# Substitutions in an antibody Fv against a DivIVA domain-containing protein

A loop tyrosine stood out on the target, a DivIVA domain-containing protein. It lay between two light-chain loops of the starting antibody Fv, beside strands bearing both aliphatic and basic side chains.

Target sequence: MDESRRTPDGDIFTPPVVVRPPTRGARPYRRVEIYGRLVGKAYTAEDVAEFIRRAGVDDPDLDDPDLVGWRGGDATVWTAE

Starting Fv: VH: QVQLVQSGAEVKKPGASVKVSCKGSGYTFTDYLMHWVRQAPGQRLEWIGEIDPEDGETKYNQKFKGRVTLTVDISASTAYMELSSLRSEDTAVYYCARGGGPEKIENLIYIWGQGTLVTVSS VL: DVVMTQSPLSLPVTPGEPASISCRSSQSDPYGLGNFLFNWYLQKPGQSPQLLIYGASNRFSGVPDRFSGSGSGTDFTLKISRVEAEDVGVYYCMQDIGNSATFGQGTKVEIK

In silico complex, binder last:
């Protein structure tokens, strides 16, 4: 189990971007949250990068755990089991 | 031609519930989040919550959590907001508003219903 | 909770004069991602809100170029270069971050 990261104040750290697990079905997608707000559906990692670029972060590192939290698989996972 | 059309005005007593409908047309209903926002007379806009019509997942403003229920009827392309245990301070115009979709990168809220006046009075 | 604070709350203007409205967000935003979800709305008398500016600085389709938005992080500004009679109404900033969307108090723009 991955241990929760903490802020200097001891709170649980949540990255500003969270990518939810892929959905089941014929065209799986991953919901994207920015600061806890659902901003849309991503069908590829490029869609996630585009959400982040439009928010003003050029050349986002999708593997940076301080920027993006991946739930239910990393940036290479786009289907449910 | 994208439209959100809401149900008519309601008058309720304290302690009752109200259910406001919002019918979407001119777009694929399940592709976009539906937001609900209210405005009491002379007051600011206040976000109530959102629902994803595709899977029914909701997020609520904590102020309303426990009193508000958002639902959809996909076959009717209609979203519903039900607010229970009404108080006089719940008197407001209630709006539905369409949020982001699968071909939009940002969560643009620019399509609004006409508003539904809910009056709570004893 | 995120708090959006607008200034001024009332803004009487003479037609043809400029107007400026400020909005401050209480949400810290070290990556600058809050701009993406920061919008300005106009609510004309008796109407639903209409989108003017999205992503802090992008004019929405059909919005006249006399409207401009700027700012980043916690401080945002809407400017109207020359106010026209049809610009009267209440202007709201909104930021859709944290656990909810949050609107400012509104700025009532009216002809004096």
């Amino acid at each position: 189990m991955d241990e929760s990261r903490r802020t200097p104040d001891g709170d649980i750290f949540t990255p500003p971007v969270v990518v939810r697990p892929p959905t089941r079905g014929a065209r799986p997608y991953r919901r994207v949250e920015i600061y806890g707000r659902l901003v849309g559906k991503a069908y590829t990692a490029e869609d996630v990068a585009e959400f982040i670029r439009r928010a003003g972060v050029d050349d986002p590192d999708l593997d940076d755990p301080d920027l993006v939290g991946w739930r239910g698989g990393d940036a290479t996972v786009w289907t449910a089991e | 031609q994208v439209q959100l059309v809401q149900s008519g005005a309601e008058v309720k007593k304290p302690g009752a519930s109200v259910k406001v409908s919002c019918k979407g047309s001119g777009y694929t209903f399940t592709d976009y989040l539906m937001h609900w926002v209210r405005q009491a007379p002379g007051q600011r806009l206040e976000w109530i919550g959102e629902i994803d019509p595709e899977d029914g997942e909701t997020k609520y403003n904590q102020k309303f959590k426990g009193r508000v229920t958002l639902t959809v009827d996909i076959s009717a392309s209609t979203a519903y907001m039900e607010l229970s245990s009404l108080r006089s301070e719940d008197t407001a115009v209630y709006y539905c508003a369409r949020g982001g979709g699968p071909e939009k990168i940002e969560n643009l809220i620019y399509i609004w219903g006409q508003g539904t006046l809910v009056t709570v009075s004893s | 909770d995120v708090v959006m604070t607008q200034s001024p709350l009332s803004l009487p203007v003479t037609p043809g004069e400029p107007a400026s409205i400020s909005c401050r967000s209480s949400q810290s935003d070290p990556y600058g991602l809050g701009n993406f979800l920061f919008n300005w709305y106009l609510q004309k008398p008796g109407q639903s809100p209409q989108l003017l500016i999205y992503g802090a600085s992008n004019r929405f389709s059909g919005v006249p170029d006399r409207f401009s938005g700027s700012g980043s992080g916690t401080d945002f500004t809407l400017k109207i270069s020359r106010v026209e009679a049809e610009d009267v109404g209440v202007y709201y900033c909104m930021q859709d971050i944290g656990n909810s969307a949050t609107f400012g108090q509104g700025t009532k723009v009216e002809i004096k």

All structures and effects on binding were computed, and none was measured. Each mutant was made from the template, the best design up to that point. Binder residues are marked heavy or light and numbered sequentially along each chain; unmarked residues belong to the target.

## 1. Heavy E106D

Heavy E106, in CDR-H3, formed a salt bridge with target R54. Shortening it to aspartate was predicted to leave binding as it was, and the template stayed. The aspartate found no stable partner, suggesting that the bridge had contributed little.

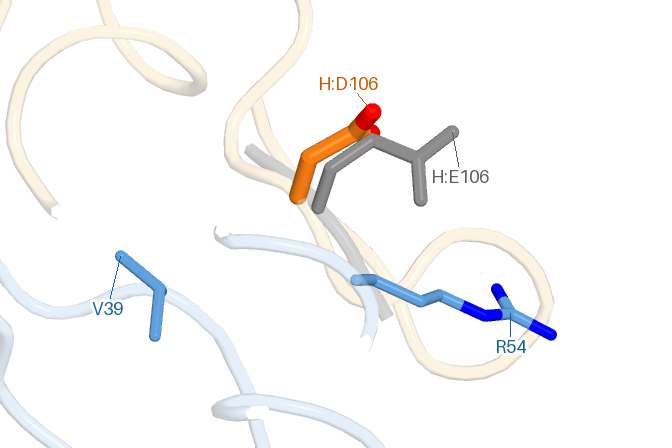
Heavy E106D, with the old side chain gray, the new one orange, and target V39 and R54 blue. In every panel, a dashed line is a polar contact in that particular model; a bond that most other predictions lack is treated as absent in the text.

## 2. Light L37W

Light L37, in CDR-L1, rested against I34. Between template and tryptophan mutant, neither was the better predicted binder. The indole touched I34, R37, L38 and V39 and hydrogen-bonded to the I34 backbone, but heavy E54 lost its salt bridge with K41, perhaps offsetting the gain. Leucine was kept.

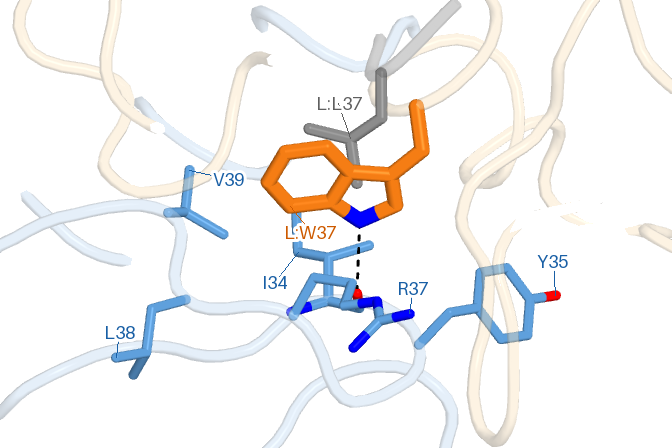
Light L37W among target I34, Y35, R37, L38 and V39.

## 3. Light F36N

Light F36, in CDR-L1, lay against I34, V39 and the helical residues R54 and A55. With asparagine there, binding was expected to stay level with the template, which was retained. Only the A55 contact survived, so the ring's wider packing appeared dispensable in this template.

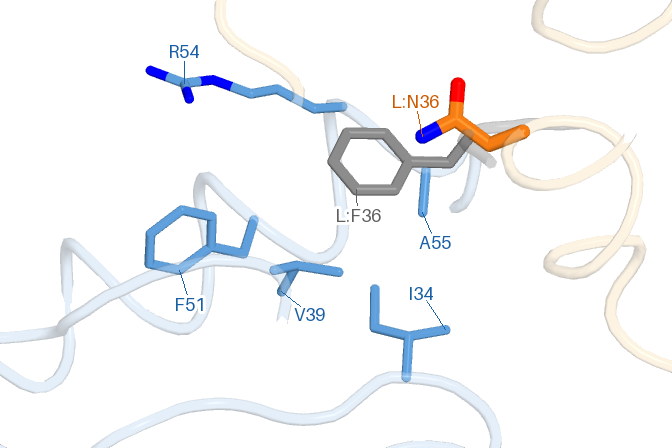
Light F36N with target I34, V39, F51, R54 and A55.

## 4. Heavy I105P

Heavy I105, in CDR-H3, touched target E50 and F51. Proline was annotated as enhancing predicted affinity, and this mutant became the template. The proline sat against V39, while neighboring heavy E106 gained a salt bridge with R31, plus packing and a backbone hydrogen bond with V39. Proline's restricted backbone may have settled the loop alongside the target strand.

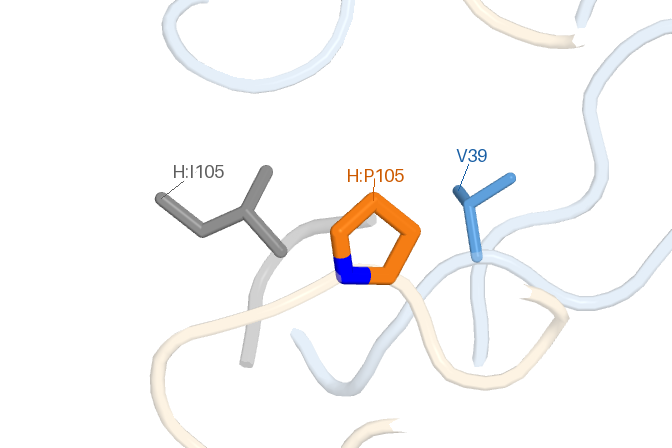
Heavy I105P near target V39, with the old binder laid onto the new pose.

## 5. Heavy E106D

Heavy E106 now touched R31, V39 and G40, with its new salt bridge and backbone bond. The aspartate mutant showed poorer predicted binding and was dropped. It kept only packing against V39. Unlike in the first mutant, the shortening probably cost useful interactions, because the loop now sat differently.

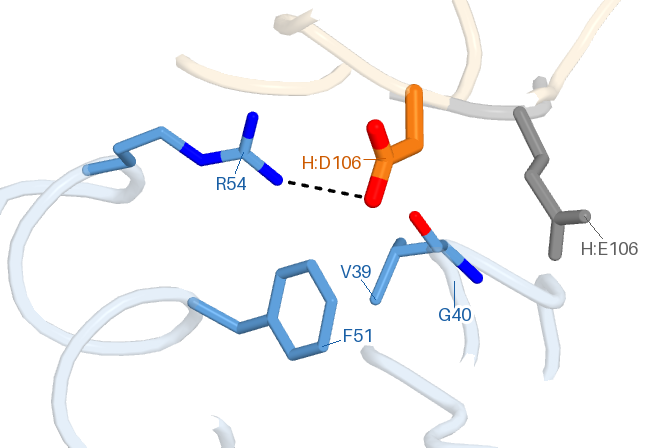
Heavy E106D with target V39, G40, F51 and R54, the old binder overlaid on the new pose.

## 6. Heavy E106Y

The same glutamate, paired with R31, was replaced by tyrosine. The substitution was predicted to strengthen binding greatly and entered the template. Tyrosine kept the backbone bond to V39 and lay along L38, V39, G40 and K41. Heavy D52 gained a salt bridge with K41, heavy D55 gained one with R31, and heavy E54 packed against Y29, although light D29 lost its packing with Y35. The ring probably covered the strand while leaving R31 to the CDR-H2 acids.

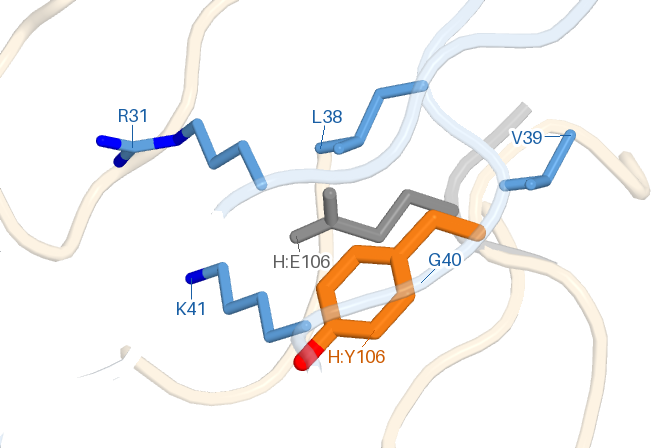
Heavy E106Y beside target R31 and L38 through K41.

## 7. Light P30I

Light P30, in CDR-L1, only grazed Y35. Of the template and the isoleucine mutant, the prediction preferred neither, so proline stayed. Isoleucine made equally little contact, consistent with a position at the margin of the interface.

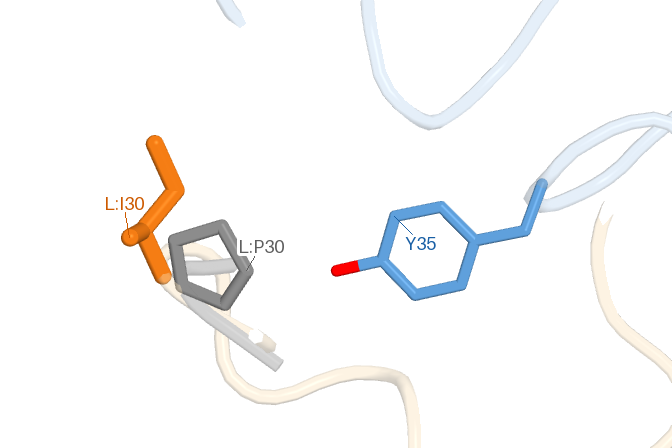
Light P30I next to target Y35.

## 8. Light Y31H

Light Y31, in CDR-L1, leaned on P16 and Y35, and its backbone hydrogen-bonded to Y35. Once histidine replaced it, binding was expected to hold level, and the template was unchanged. Histidine kept only P16, and heavy K59 lost a salt bridge with E33. A smaller ring against P16 apparently sufficed.

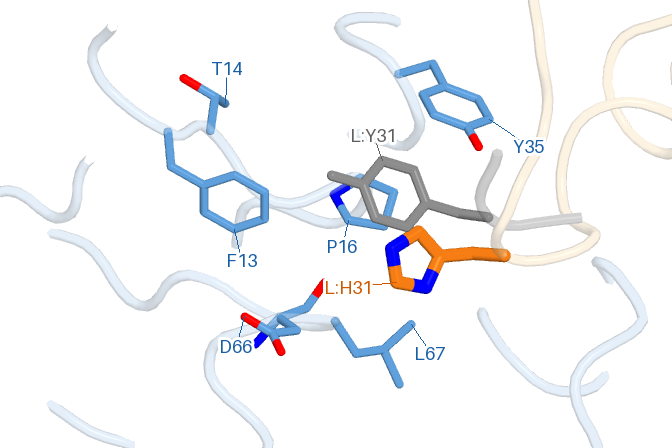
Light Y31H with target F13, P16, Y35, D66 and L67.

## 9. Heavy D52G

Heavy D52, in CDR-H2, formed salt bridges with both R31 and K41. Glycine was computed to be strongly affinity-reducing and was discarded. It made no lasting contact, and the heavy K59 bridge to E33 and light Y31 packing against Y35 also disappeared. Removing a carboxylate that served two basic residues was the likely main cost.

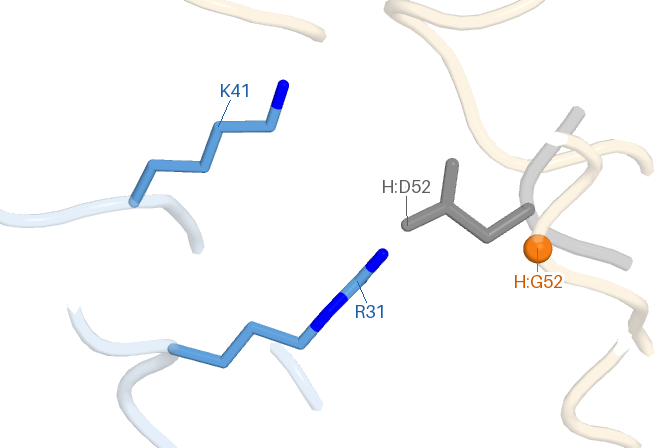
Heavy D52G with target R31 and K41.

## 10. Heavy L33R

Heavy L33, in CDR-H1, made hydrophobic contact with L38. The arginine mutant showed far poorer modelled binding and was set aside. Arginine scarcely reached L38. Despite added light-chain packing, heavy D52 lost K41, heavy K59 lost E33, and heavy Y106 lost its backbone bond. A long cation probably suited neither the nonpolar contact nor its basic surroundings.

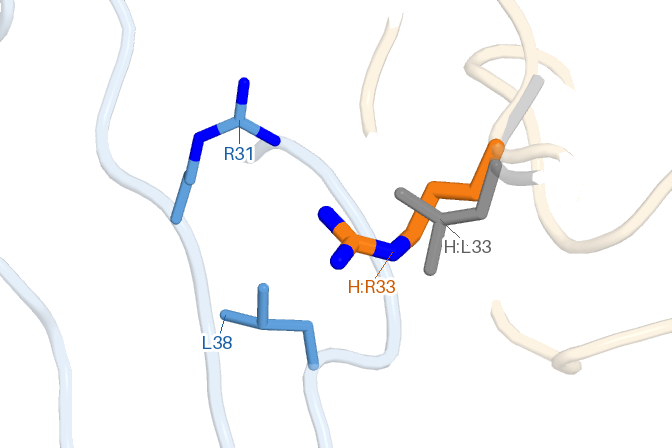
Heavy L33R near target R31 and L38.

## 11. Light F36Y

Light F36 still contacted I34, V39, R54 and A55. Adding a hydroxyl was predicted to strengthen binding, and the tyrosine joined the template. It kept V39, R54 and A55 but left I34, while heavy N107 gained packing against L38. No hydrogen bond from the hydroxyl to the target appeared, so the contacts did not clearly explain the gain.

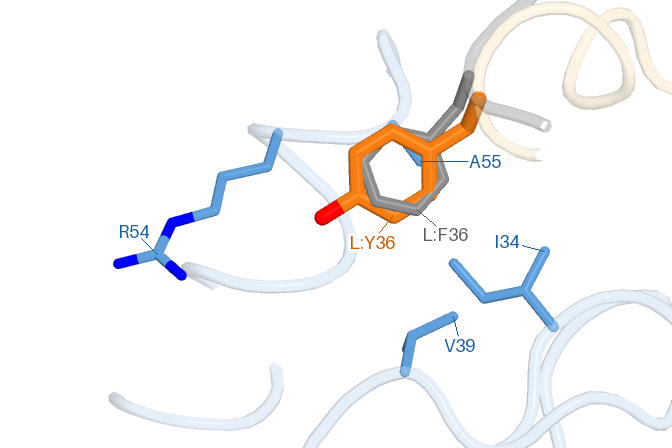
Light F36Y among target I34, V39, R54 and A55.

## 12. Heavy Y106E

Heavy Y106, spanning L38 through K41, was returned to glutamate. Of the two, the template was by far the better predicted binder. Glutamate kept the V39 backbone bond, added a hydrogen bond to the G40 backbone and paired with R31. However, heavy D55 lost R31, heavy D52 lost K41, and heavy E54 lost its Y29 packing. An acid here may have competed with CDR-H2.

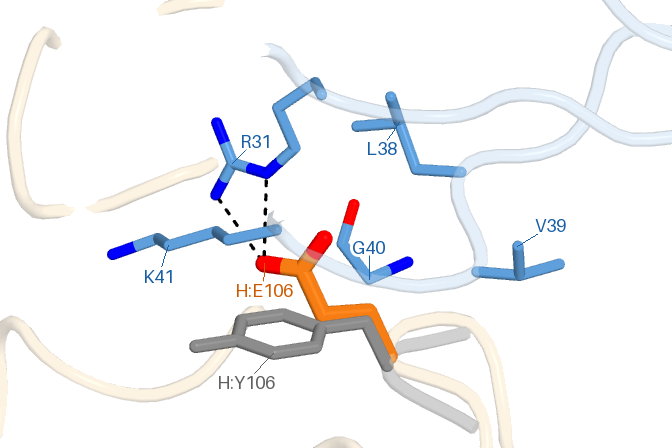
Heavy Y106E beside target R31 and L38 through K41.

## 13. Heavy D55N

Heavy D55, in CDR-H2, formed a salt bridge with R31. With asparagine in its place, binding was expected to fall sharply, so aspartate stayed. The amide only brushed R31, and the heavy D52 bridge to K41 and heavy E54 packing against Y29 were lost. Since size hardly changed, charge was probably what mattered.

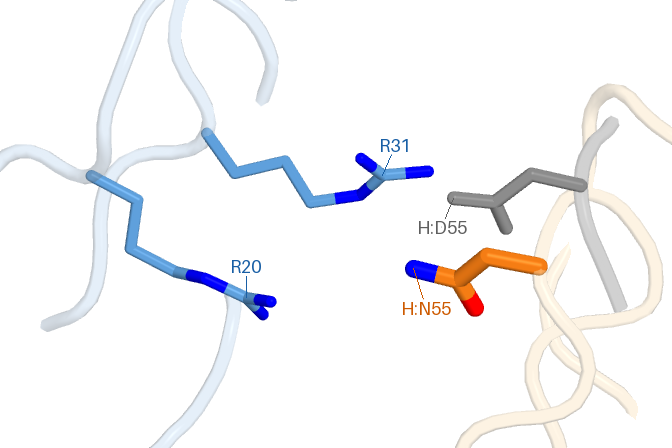
Heavy D55N with target R20 and R31.

## 14. Light D96S

Light D96, in CDR-L3, lay against R37 and formed a salt bridge with it. Serine was annotated as neutral for predicted affinity and was not adopted. It still touched R37, which gained packing from light L37 and a hydrogen bond from the light G98 backbone. These may have compensated for the bridge, although heavy Y106 also lost its backbone bond and heavy N107 its L38 packing.

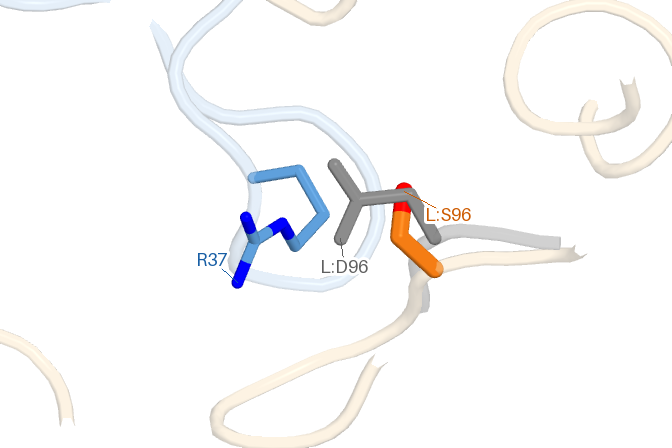
Light D96S next to target R37.

## 15. Heavy Y106S

Heavy Y106, lying along L38 through K41, was cut down to serine. The mutant showed much poorer predicted binding and was dropped. No reliable bound arrangement emerged, so its contacts could not be read, though serine was presumably too small to cover the strand.

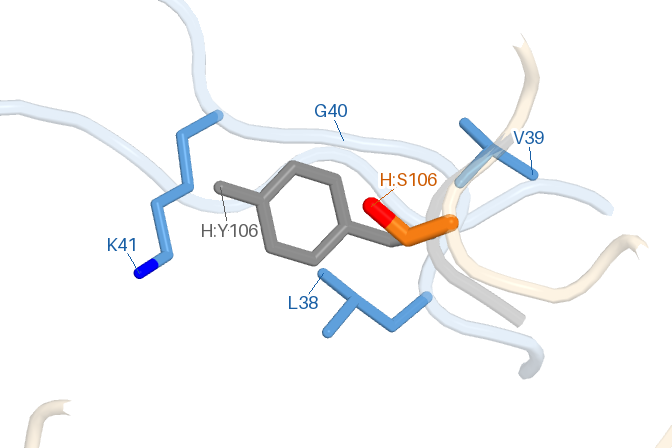
Heavy Y106S with target L38, V39, G40 and K41.

## 16. Heavy L33W

Heavy L33, resting on L38, was enlarged to tryptophan. This was predicted to weaken binding greatly, and leucine remained. Tryptophan still touched L38, but heavy Y106 lost its packing with L38 and V39, and heavy E54 its packing with Y29. Like arginine, the larger side chain seemed to disturb its neighbors.

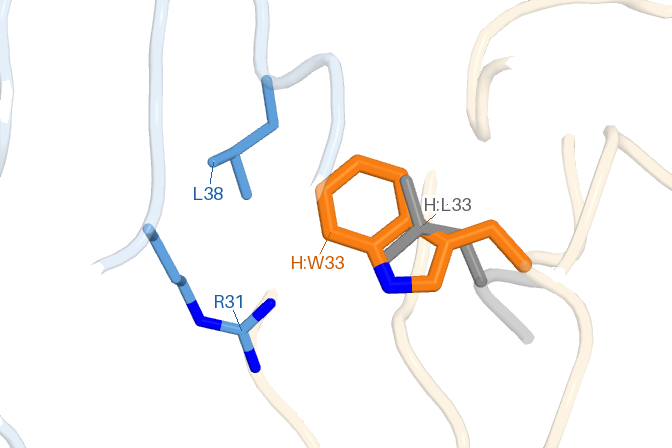
Heavy L33W near target R31 and L38.

## 17. Heavy K59Y

Heavy K59, in CDR-H2, hydrogen-bonded to the G36 backbone while sitting near the like charge of R37. Between template and tyrosine mutant, the template was the better predicted binder. Tyrosine hydrogen-bonded to R20 instead. The G36 bond may have been worth more than relief from the repulsion.

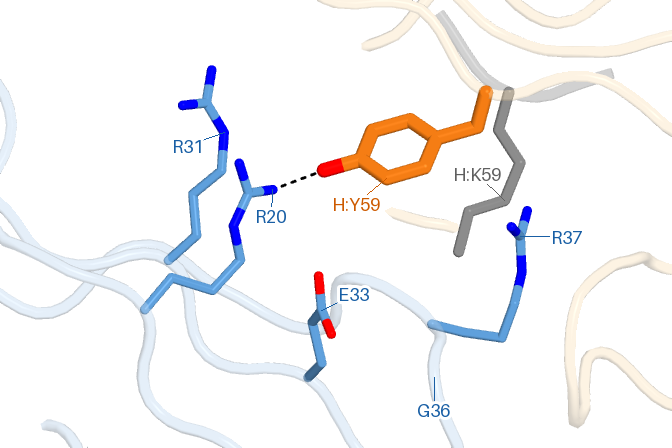
Heavy K59Y among target R20, R31, E33, G36 and R37.

## 18. Heavy Y106N

Heavy Y106, with its strand packing and V39 backbone bond, was changed to asparagine. Binding was expected to drop far below that of the template, which was kept. Asparagine hardly met V39, and the CDR-H2 contacts that had arrived with tyrosine vanished. The ring again appeared to support both heavy-chain loops.

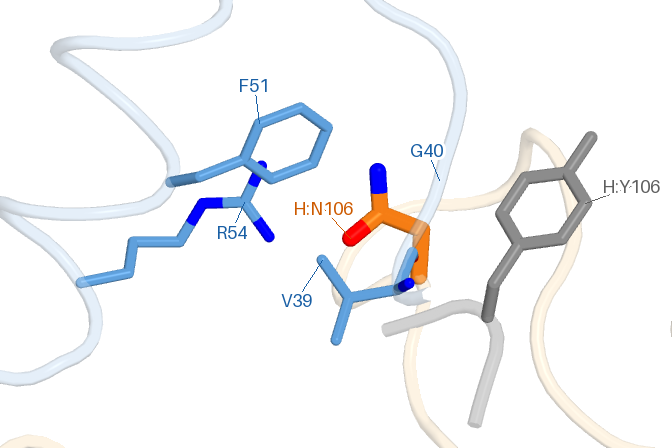
Heavy Y106N with target V39, G40, F51 and R54, the old binder overlaid on the new pose.

## The resulting design

The best design carried heavy I105P, heavy E106Y and light F36Y. Its predicted binding was far better than that of the starting Fv, and its interface was modelled with confidence.

Final Fv: VH: QVQLVQSGAEVKKPGASVKVSCKGSGYTFTDYLMHWVRQAPGQRLEWIGEIDPEDGETKYNQKFKGRVTLTVDISASTAYMELSSLRSEDTAVYYCARGGGPEKPYNLIYIWGQGTLVTVSS VL: DVVMTQSPLSLPVTPGEPASISCRSSQSDPYGLGNYLFNWYLQKPGQSPQLLIYGASNRFSGVPDRFSGSGSGTDFTLKISRVEAEDVGVYYCMQDIGNSATFGQGTKVEIK

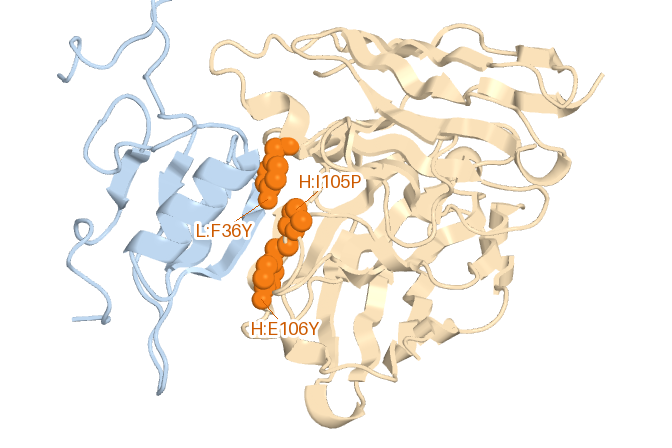
The whole final complex, with the target pale blue, the binder pale orange and side chains that differ from the start as orange spheres.

## What the predictions favored

The predictions favored a CDR-H3 lying along target L38 through K41, with proline at heavy 105, tyrosine at heavy 106, and backbone hydrogen bonds from heavy 106 and 107 to the strand. Around it, they favored leucine at heavy 33 against L38, aspartates at heavy 52 and 55 for the basic pair R31 and K41, and lysine at heavy 59 reaching G36.

On the light chain, tyrosine was preferred at position 36, against V39, R54 and A55. Light D29, L33, I97 and G98 surrounded target Y35 but were not varied, while light 30, 31, 37 and 96 each tolerated the one substitution tried.

The changes to avoid were acidic or small polar residues at heavy 106, bulky or cationic residues at heavy 33, and loss of charge at heavy 52 or 55. Salt bridges differed in apparent value: removing those from heavy 52 or 55 was costly in the predictions, whereas the one from light 96 to R37 was expendable.